The target is the cell division protein ZapA: MSTQAVEIQVLGRILKVNCPTGQEDALREAAKDFDQRLQDLSERTKINNAEQLLMFTGLNICNELHQQRHEQQGNDSNLSNRINALAESLDKALQNQPKR

The starting nanobody, numbered sequentially along its chain: QLQLVETGGGLVKPGGSLRLSCVVSGFIVGVHLMAWVRQAPGKELEWVSTIIALLGKTYYEDSVRGRFTISTDNAKNTLYLQMSSLKPEDTAVYYCARERLIKRGGSRVLDPWGQGTQVTVSS

The two are predicted to dock like this:
């Protein structure tokens, strides 16, 4: 299996990562998502310390991941549908203060 | 299942105080941005306060700064809003919510959020 070096950018730093052929876009998307979360946190908080930004964002993502695993292991066939419905409902509430 | 349950609302005279509580299950309040927002009759949803407990940071909307205090009890996974010097303009349904980092600017996504608790300030 061949690999490709992919450039990603996180907190203004360029990293070159060897990546299996065919996975480059997935890696770029993950890096872009991660960097966006770090930048949004920095703008929201006025924090520019990279260690604090990385630590909080990492724990935040890990806690969401643990939540997803627990829900999948719960044997509830409607778990993912309920999560999607909740996310859509909250997005509507934020945009237009929906009423019941 | 994610759940946020607000309590502590009620009717209070101007100048009075209330403490709102929000018990959270399904995620750890200390590693998320936790927020209070409110909606007064006929008005849009208004951000009130945000806490990032892990980083020791608190943020307040200008009209409540100095009167409201946001805090957490991480052992109970609970978010609080201590409100004092209440004014009729503070009358609203208050919601606790997790503030997500998926948009920029003044608009934030709240997911999940609770059913709300009514605060009414009148003489």
């Amino acid at each position: 299996m061949s690999t490709q070096a992919v450039e990603i950018q996180v907190l203004g730093r360029i990293l070159k990562v060897n990546c299996p052929t065919g996975q480059e876009d997935a890696l770029r998307e993950a890096a872009k998502d991660f960097d966006q979360r770090l930048q949004d946190l920095s703008e929201r908080t006025k924090i520019n310390n990279a260690e604090q930004l990385l630590m909080f964002t990492g724990l935040n993502i890990c806690n969401e991941l643990h939540q997803q695993r627990h829900e999948q292991q719960g044997n509830d066939s409607n778990l993912s549908n309920r999560i999607n419905a909740l996310a859509e409902s909250l997005d509507k509430a934020l945009q237009n203060q929906p009423k019941r | 299942q994610l759940q946020l349950v607000e309590t502590g609302g009620g009717l209070v005279k101007p100048g009075g105080s209330l403490r709102l509580s929000c018990v959270v299950s399904g995620f750890i309040v200390g590693v998320h941005l936790m927020a209070w927002v409110r909606q007064a009759p006929g008005k849009e949803l208004e951000w009130v306060s945000t806490i990032i407990a892990l980083l020791g940071k608190t943020y307040y909307e200008d009209s409540v700064r100095g009167r409201f205090t946001i805090s957490t009890d991480n052992a109970k996974n609970t978010l609080y809003l201590q409100m004092s010097s209440l004014k009729p303009e503070d009358t609203a349904v208050y919601y606790c919510a997790r503030e997500r980092l998926i948009k920029r600017g003044g608009s934030r996504v709240l997911d999940p959020w609770g059913q709300g608790t009514q605060v009414t300030v009148s003489s």

All structures and binding effects here are computed, not measured, and may be mistaken.

What happens if we edit the binder's Gly30 to Lys, in CDR1? Predicted binding is stronger, and this variant becomes the current lead. Glycine only grazes the target's Phe56, whereas lysine reaches its Asp91 and forms a salt bridge. The pose also shifts: binder Leu55 gains the target's Leu41 and Ile47, while binder Tyr59 loses Thr45, so the new charge pair may be only part of the reason.

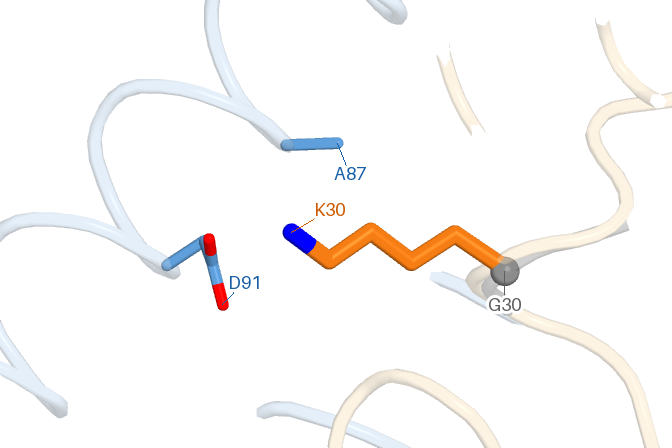
Gly30 to Lys near target Ala87 and Asp91, with the old binder laid onto the new pose, the old side chain gray, the new one orange and target residues blue. The close-ups each come from a single predicted structure, whose polar contacts are dashed; some don't hold up in repeat predictions, and the text doesn't count them.

How does Arg100 to Tyr fare in the binder's CDR3? Predicted affinity is far lower. Arginine forms a salt bridge with ZapA's Glu64, which a neutral ring cannot replace. That loss may be why the variant has no reliable pose.

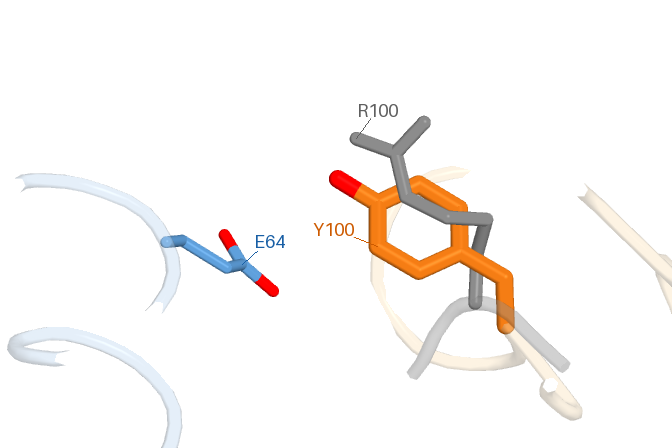
Arg100 to Tyr, with target Glu64.

Does Ala53 to Ser, in CDR2, make a difference? Predicted binding is about the same, so the current lead stays. Neither residue keeps a steady contact with ZapA, leaving the added hydroxyl without an evident partner there.

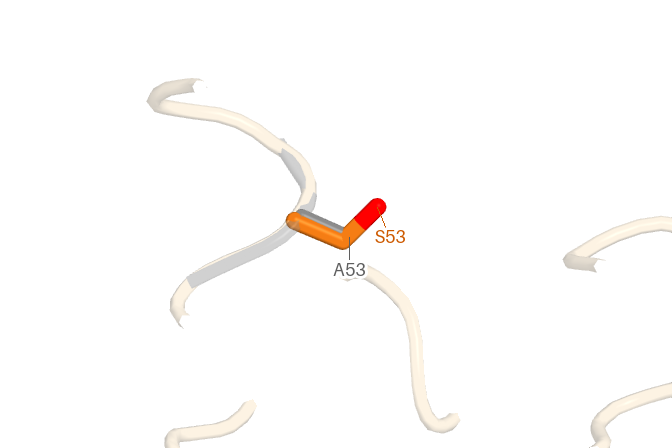
Ala53 to Ser, with no target residue close enough to draw.

What about Val31 to Leu in CDR1? Predicted affinity hardly moves, and valine stays. Both side chains rest against the target's Leu59 and Asn63, while the binder's backbone hydrogen-bonds to Asn60. The site seems to accept an extra carbon without rewarding it.

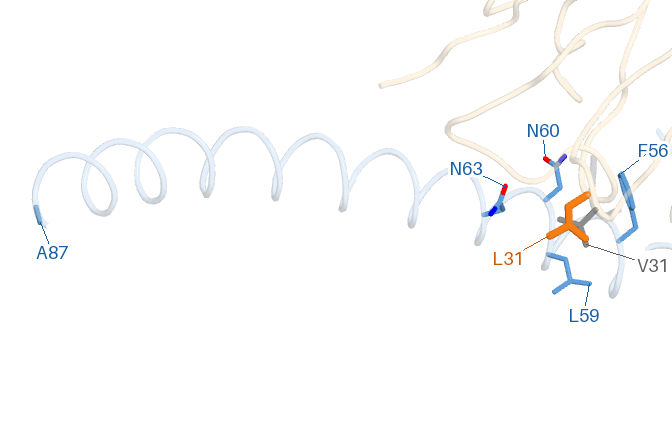
Val31 to Leu among target Phe56, Leu59, Asn60 and Asn63.

And if CDR3 takes the edit Gly106 to Gln? Predicted binding is essentially unchanged, and the edit is set aside. Glycine has no lasting contact with the target, and the longer, polar glutamine finds none either.

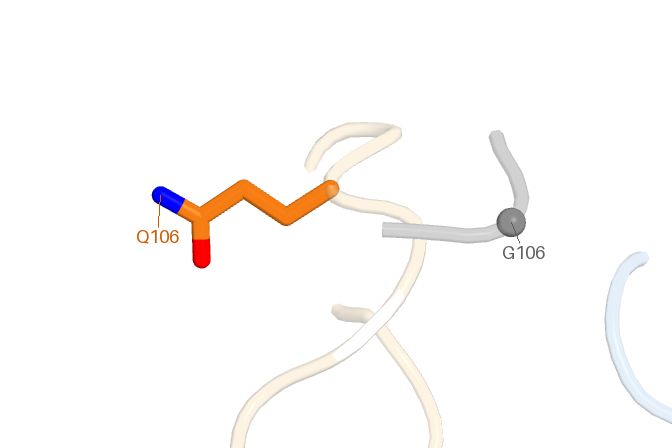
Gly106 to Gln, with the old binder laid onto the new pose and no target residue nearby.

What follows from Leu55 to Asp in CDR2? This is a far poorer predicted binder than the current lead. Leucine lies against the target's Leu41, Ile47 and Phe56, while the aspartate variant cannot be placed with confidence. Burying a charge among those hydrophobic side chains is probably costly.

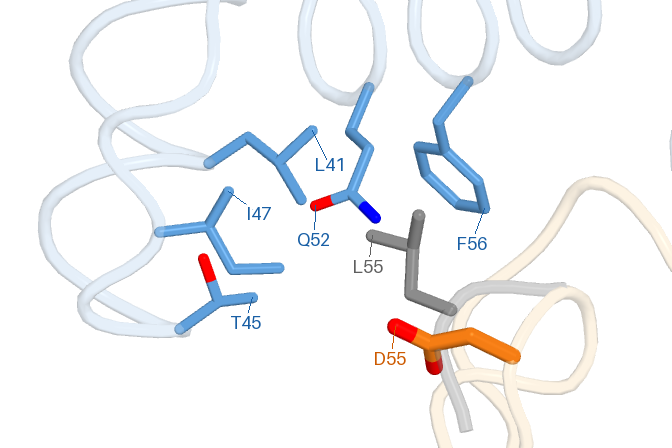
Leu55 to Asp, laid onto the earlier pose near target Leu41, Ile47 and Phe56.

How does Leu55 to His compare with the current lead? Predicted affinity is similar, and leucine stays. Histidine keeps the target's Ile47, gives up Leu41 and Phe56, and meets Gln52, hydrogen-bonding to its backbone. The pose shifts, bringing binder Leu54 against the target's Met55 and Leu59, so gains may offset losses.

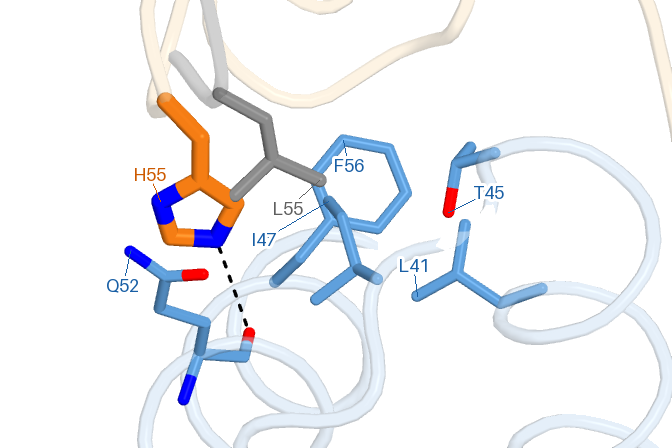
Leu55 to His, with target Leu41, Ile47, Gln52 and Phe56.

What does Ile52 to Ala do, also in CDR2? Predicted affinity increases, and Ala52 joins Lys30 in the current lead. Isoleucine presses against ZapA's Phe56, which alanine scarcely reaches. Nearby, binder Leu33 gains the target's Leu41 as binder Leu55 and Leu101 lose it. Leu55 picks up the target's Gln52, and binder Tyr59 regains its hydrogen bond to Thr45. The smaller side chain may let its neighbours settle more favorably.

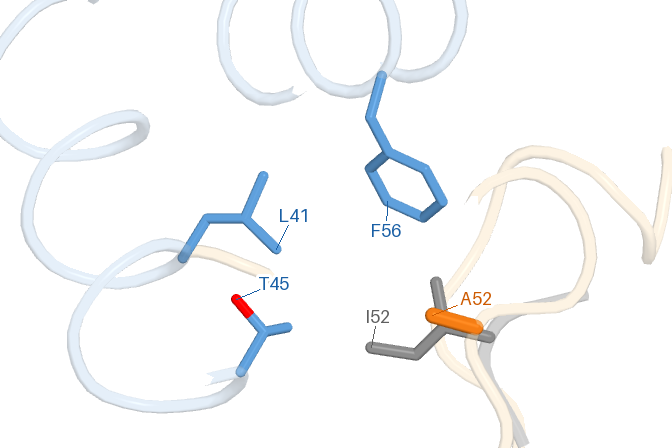
Ile52 to Ala beside target Leu41, Thr45 and Phe56.

Where does Glu99 to Phe, in CDR3, take us? It is predicted to weaken binding greatly. Glutamate lies against the target's Arg44 in a salt bridge, and with phenylalanine no dependable pose emerges. Losing the charge and adding a bulky ring could both contribute.

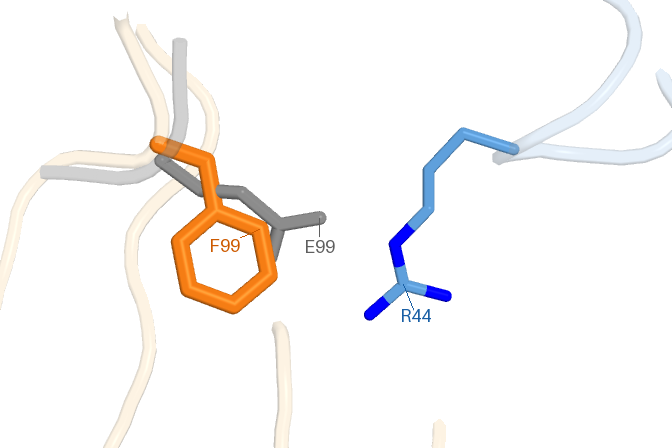
Glu99 to Phe, laid onto the earlier pose beside target Arg44.

Back in CDR1, what comes of Val31 to Ala? Predicted binding is much weaker. Yet alanine, like valine, touches the target's Leu59 and Asn63 and keeps the backbone hydrogen bond to Asn60. The contacts do not explain the drop, though a lone methyl group may fill the space less well.

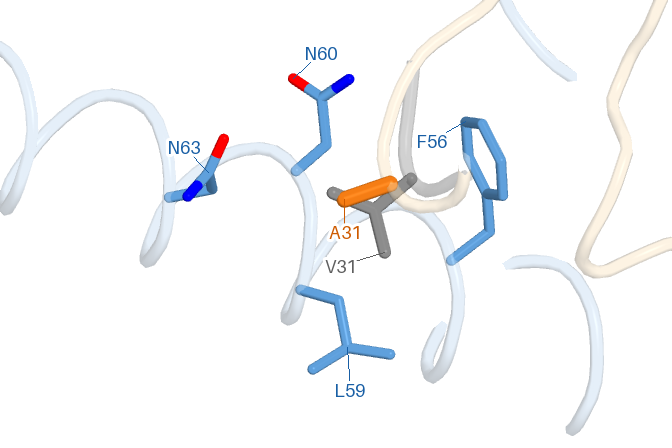
Val31 to Ala, with target Leu59, Asn60 and Asn63.

What would you expect from Leu55 to Tyr in CDR2? Predicted affinity stays roughly level, so the current lead keeps leucine. Tyrosine preserves the contacts with ZapA's Ile47, Gln52 and Phe56 and adds a hydrogen bond to the Gln52 backbone. Binder Trp47 also meets the target's Arg44. There appears to be room for a ring, although the added contacts bring no clear gain.

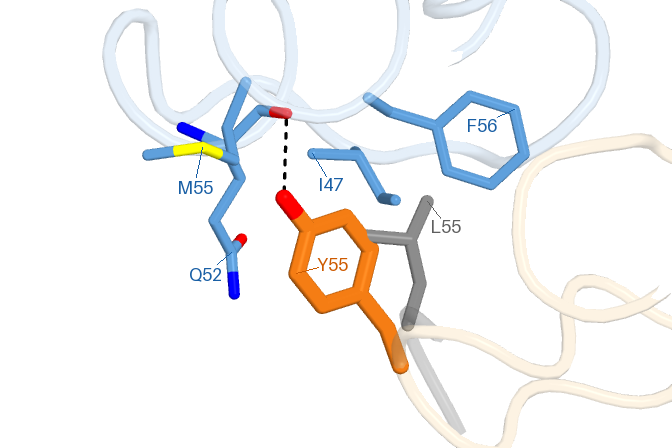
Leu55 to Tyr near target Ile47, Gln52, Met55 and Phe56, with the old binder laid onto the new pose.

How does the binder respond to Leu33 to Ala in CDR1? Its predicted affinity decreases sharply. Leucine spans the target's Leu41 and Phe56, whereas the alanine variant finds no convincing placement. Alanine is probably too short to cover this hydrophobic patch.

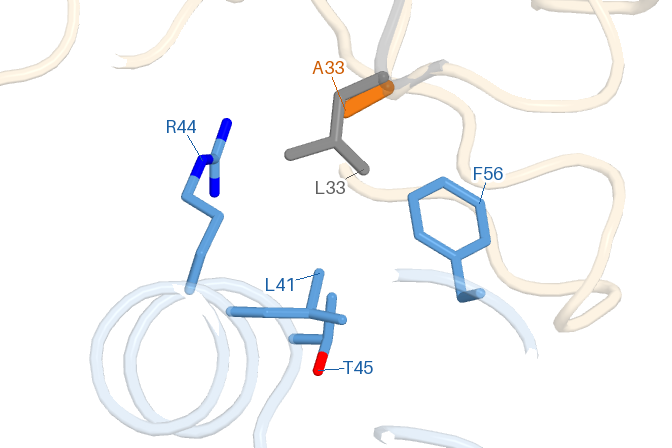
Leu33 to Ala, laid onto the earlier pose near target Leu41 and Phe56.

Next door, what is the effect of His32 to Asn? The variant is a comparable predicted binder, and histidine stays. Both residues hydrogen-bond to the target's Asn60 and Asn63, suggesting that an amide can do the ring's polar work.

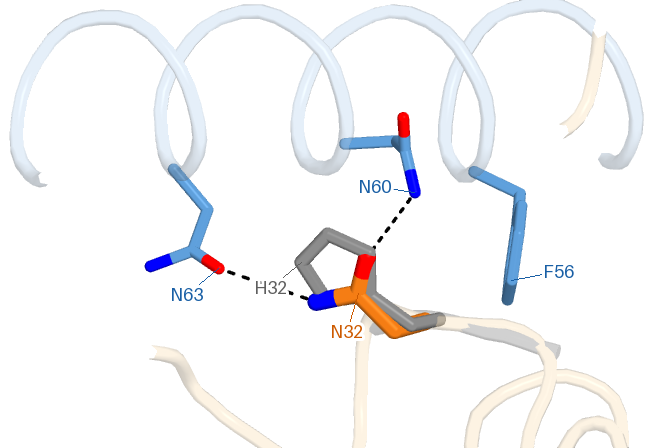
His32 to Asn beside target Phe56, Asn60 and Asn63.

What does a trial of Leu101 to Arg, in CDR3, show? Predicted binding is weaker. In the current lead, leucine nestles against ZapA's Phe56, Thr57 and Asn60, but arginine instead forms a salt bridge with its Asp40. Binder Ile102 loses the target's Arg37, and binder Lys103 loses its bonds to Asp40 and Glu43. The new charge pair apparently cannot repay the disruption along the loop.

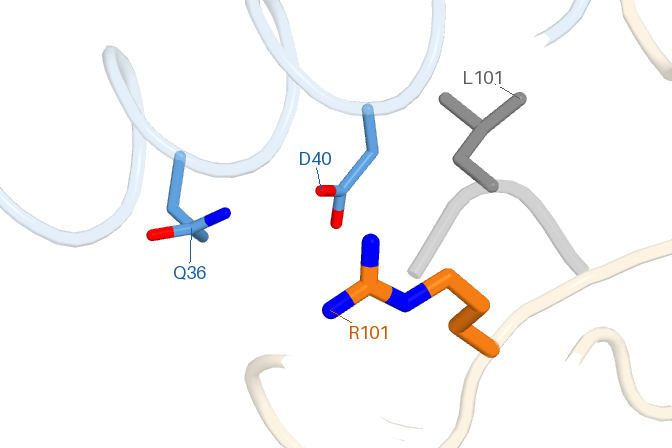
Leu101 to Arg near target Gln36 and Asp40, with the old binder laid onto the new pose.

What if the edit is Val31 to Asp, in CDR1? Predicted affinity is much lower. Valine's fit against the target's Leu59 and Asn63 gives way to a complex too uncertain to interpret. A carboxylate likely suits this spot poorly, since it would have to shed water beside a leucine.

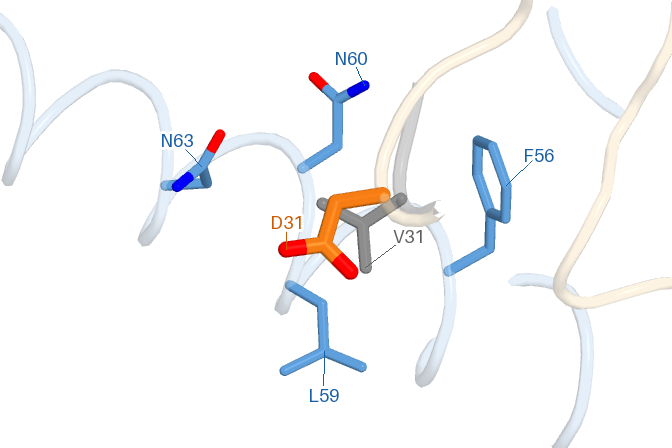
Val31 to Asp, laid onto the earlier pose near target Leu59, Asn60 and Asn63.

How does a charge reversal in CDR3, Arg108 to Glu, turn out? It gives a poorer predicted binder. Arginine lies against the target's Arg44 despite their like charges, and hydrogen-bonds to the backbone of its Asp40. Glutamate might seem a natural partner for Arg44, but makes no steady target contact. Arginine's reach and hydrogen bond may outweigh the repulsion.

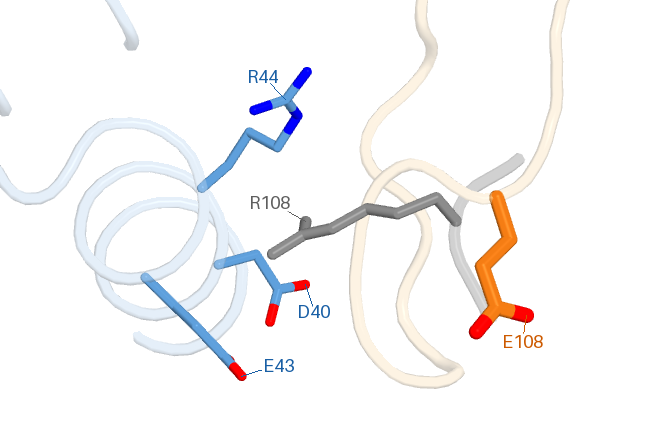
Arg108 to Glu, with target Asp40, Glu43 and Arg44.

What does Leu33 to Tyr bring in CDR1? Predicted binding is far weaker than the current lead's. Tyrosine keeps leucine's contact with the target's Leu41 but trades Phe56 for Arg44. Other contacts rearrange too: binder Tyr59 leaves the target's Thr45 for the Arg44 backbone, and binder Leu55 swaps the target's Gln52 for Leu41. Together with the alanine trial, this suggests that the site needs a side chain sized to bridge Leu41 and Phe56.

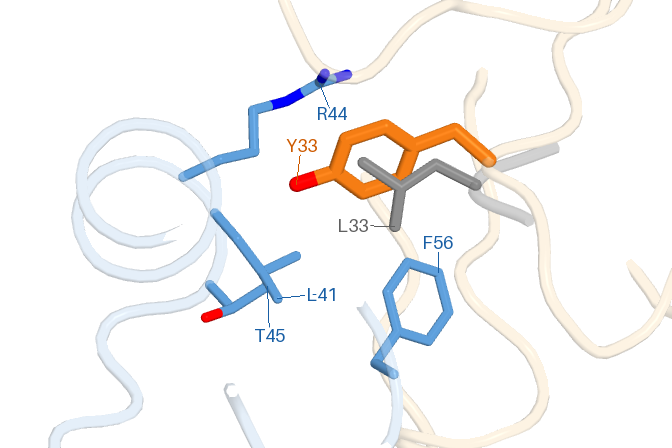
Leu33 to Tyr among target Leu41, Arg44, Thr45 and Phe56.

What happens with Tyr59 to Thr in CDR2? The edit is predicted to weaken binding. Tyrosine rests on the target's Thr45 and hydrogen-bonds to its backbone, while threonine only brushes Arg44. Binder Thr50 also loses its hold on that arginine. Threonine still has a hydroxyl, but probably lacks the length to deliver it.

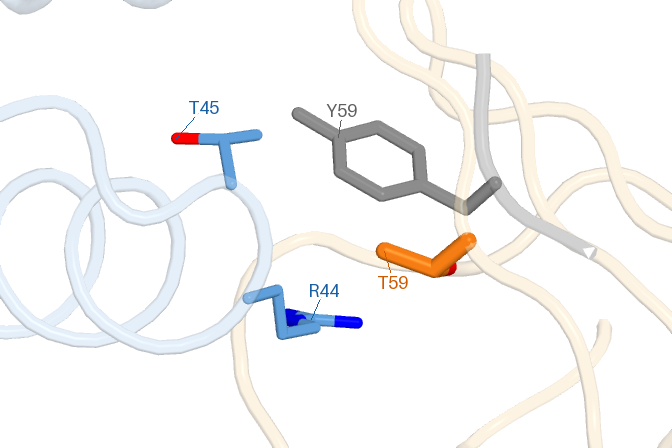
Tyr59 to Thr, with target Arg44 and Thr45.

The best design overall carries Gly30 to Lys and Ile52 to Ala. It is a far better predicted binder than the start, and its interface is modelled with moderate confidence. Its sequence is: QLQLVETGGGLVKPGGSLRLSCVVSGFIVKVHLMAWVRQAPGKELEWVSTIAALLGKTYYEDSVRGRFTISTDNAKNTLYLQMSSLKPEDTAVYYCARERLIKRGGSRVLDPWGQGTQVTVSS

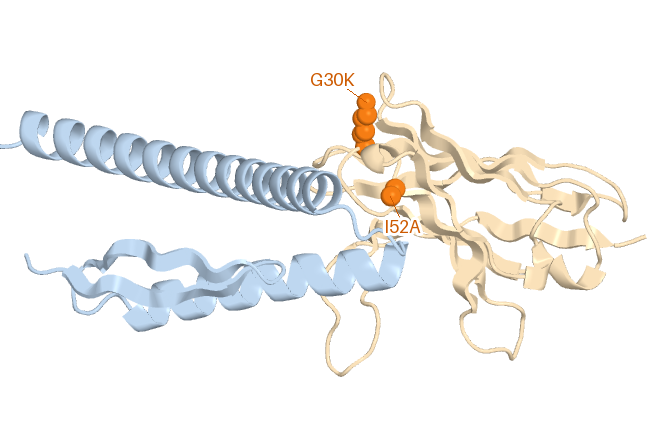
The whole final complex, with ZapA pale blue, the binder pale orange and the side chains of binder Lys30 and Ala52 as orange spheres.

So what does ZapA want from a binder? The predictions favor well-fitted hydrophobic side chains around its Leu41, Ile47, Phe56 and Leu59. On the binder, that means leucine at 33 and 101, and valine or leucine at 31. Position 55 accepts leucine, histidine or tyrosine, while 52 does better with alanine than with the larger isoleucine.

Around this patch, they favor charge pairs from binder Glu99 to target Arg44 and from binder Arg100 to target Glu64. Lysine is preferred to glycine at binder position 30, though its salt bridge is not among the final design's steady contacts. Histidine or asparagine at binder position 32 can hydrogen-bond to the target's Asn60 and Asn63, and the long side chains of binder Tyr59 and Arg108 reach the target's backbone. The edits at binder positions 53 and 106 matter little.

The predictions advise against aspartate at binder positions 31 and 55, arginine at 101, alanine at 31 or 33, and tyrosine at 33. They also disfavor trading the charges at 99 and 100 for aromatic rings, shortening the side chain at 59, or reversing the charge at 108.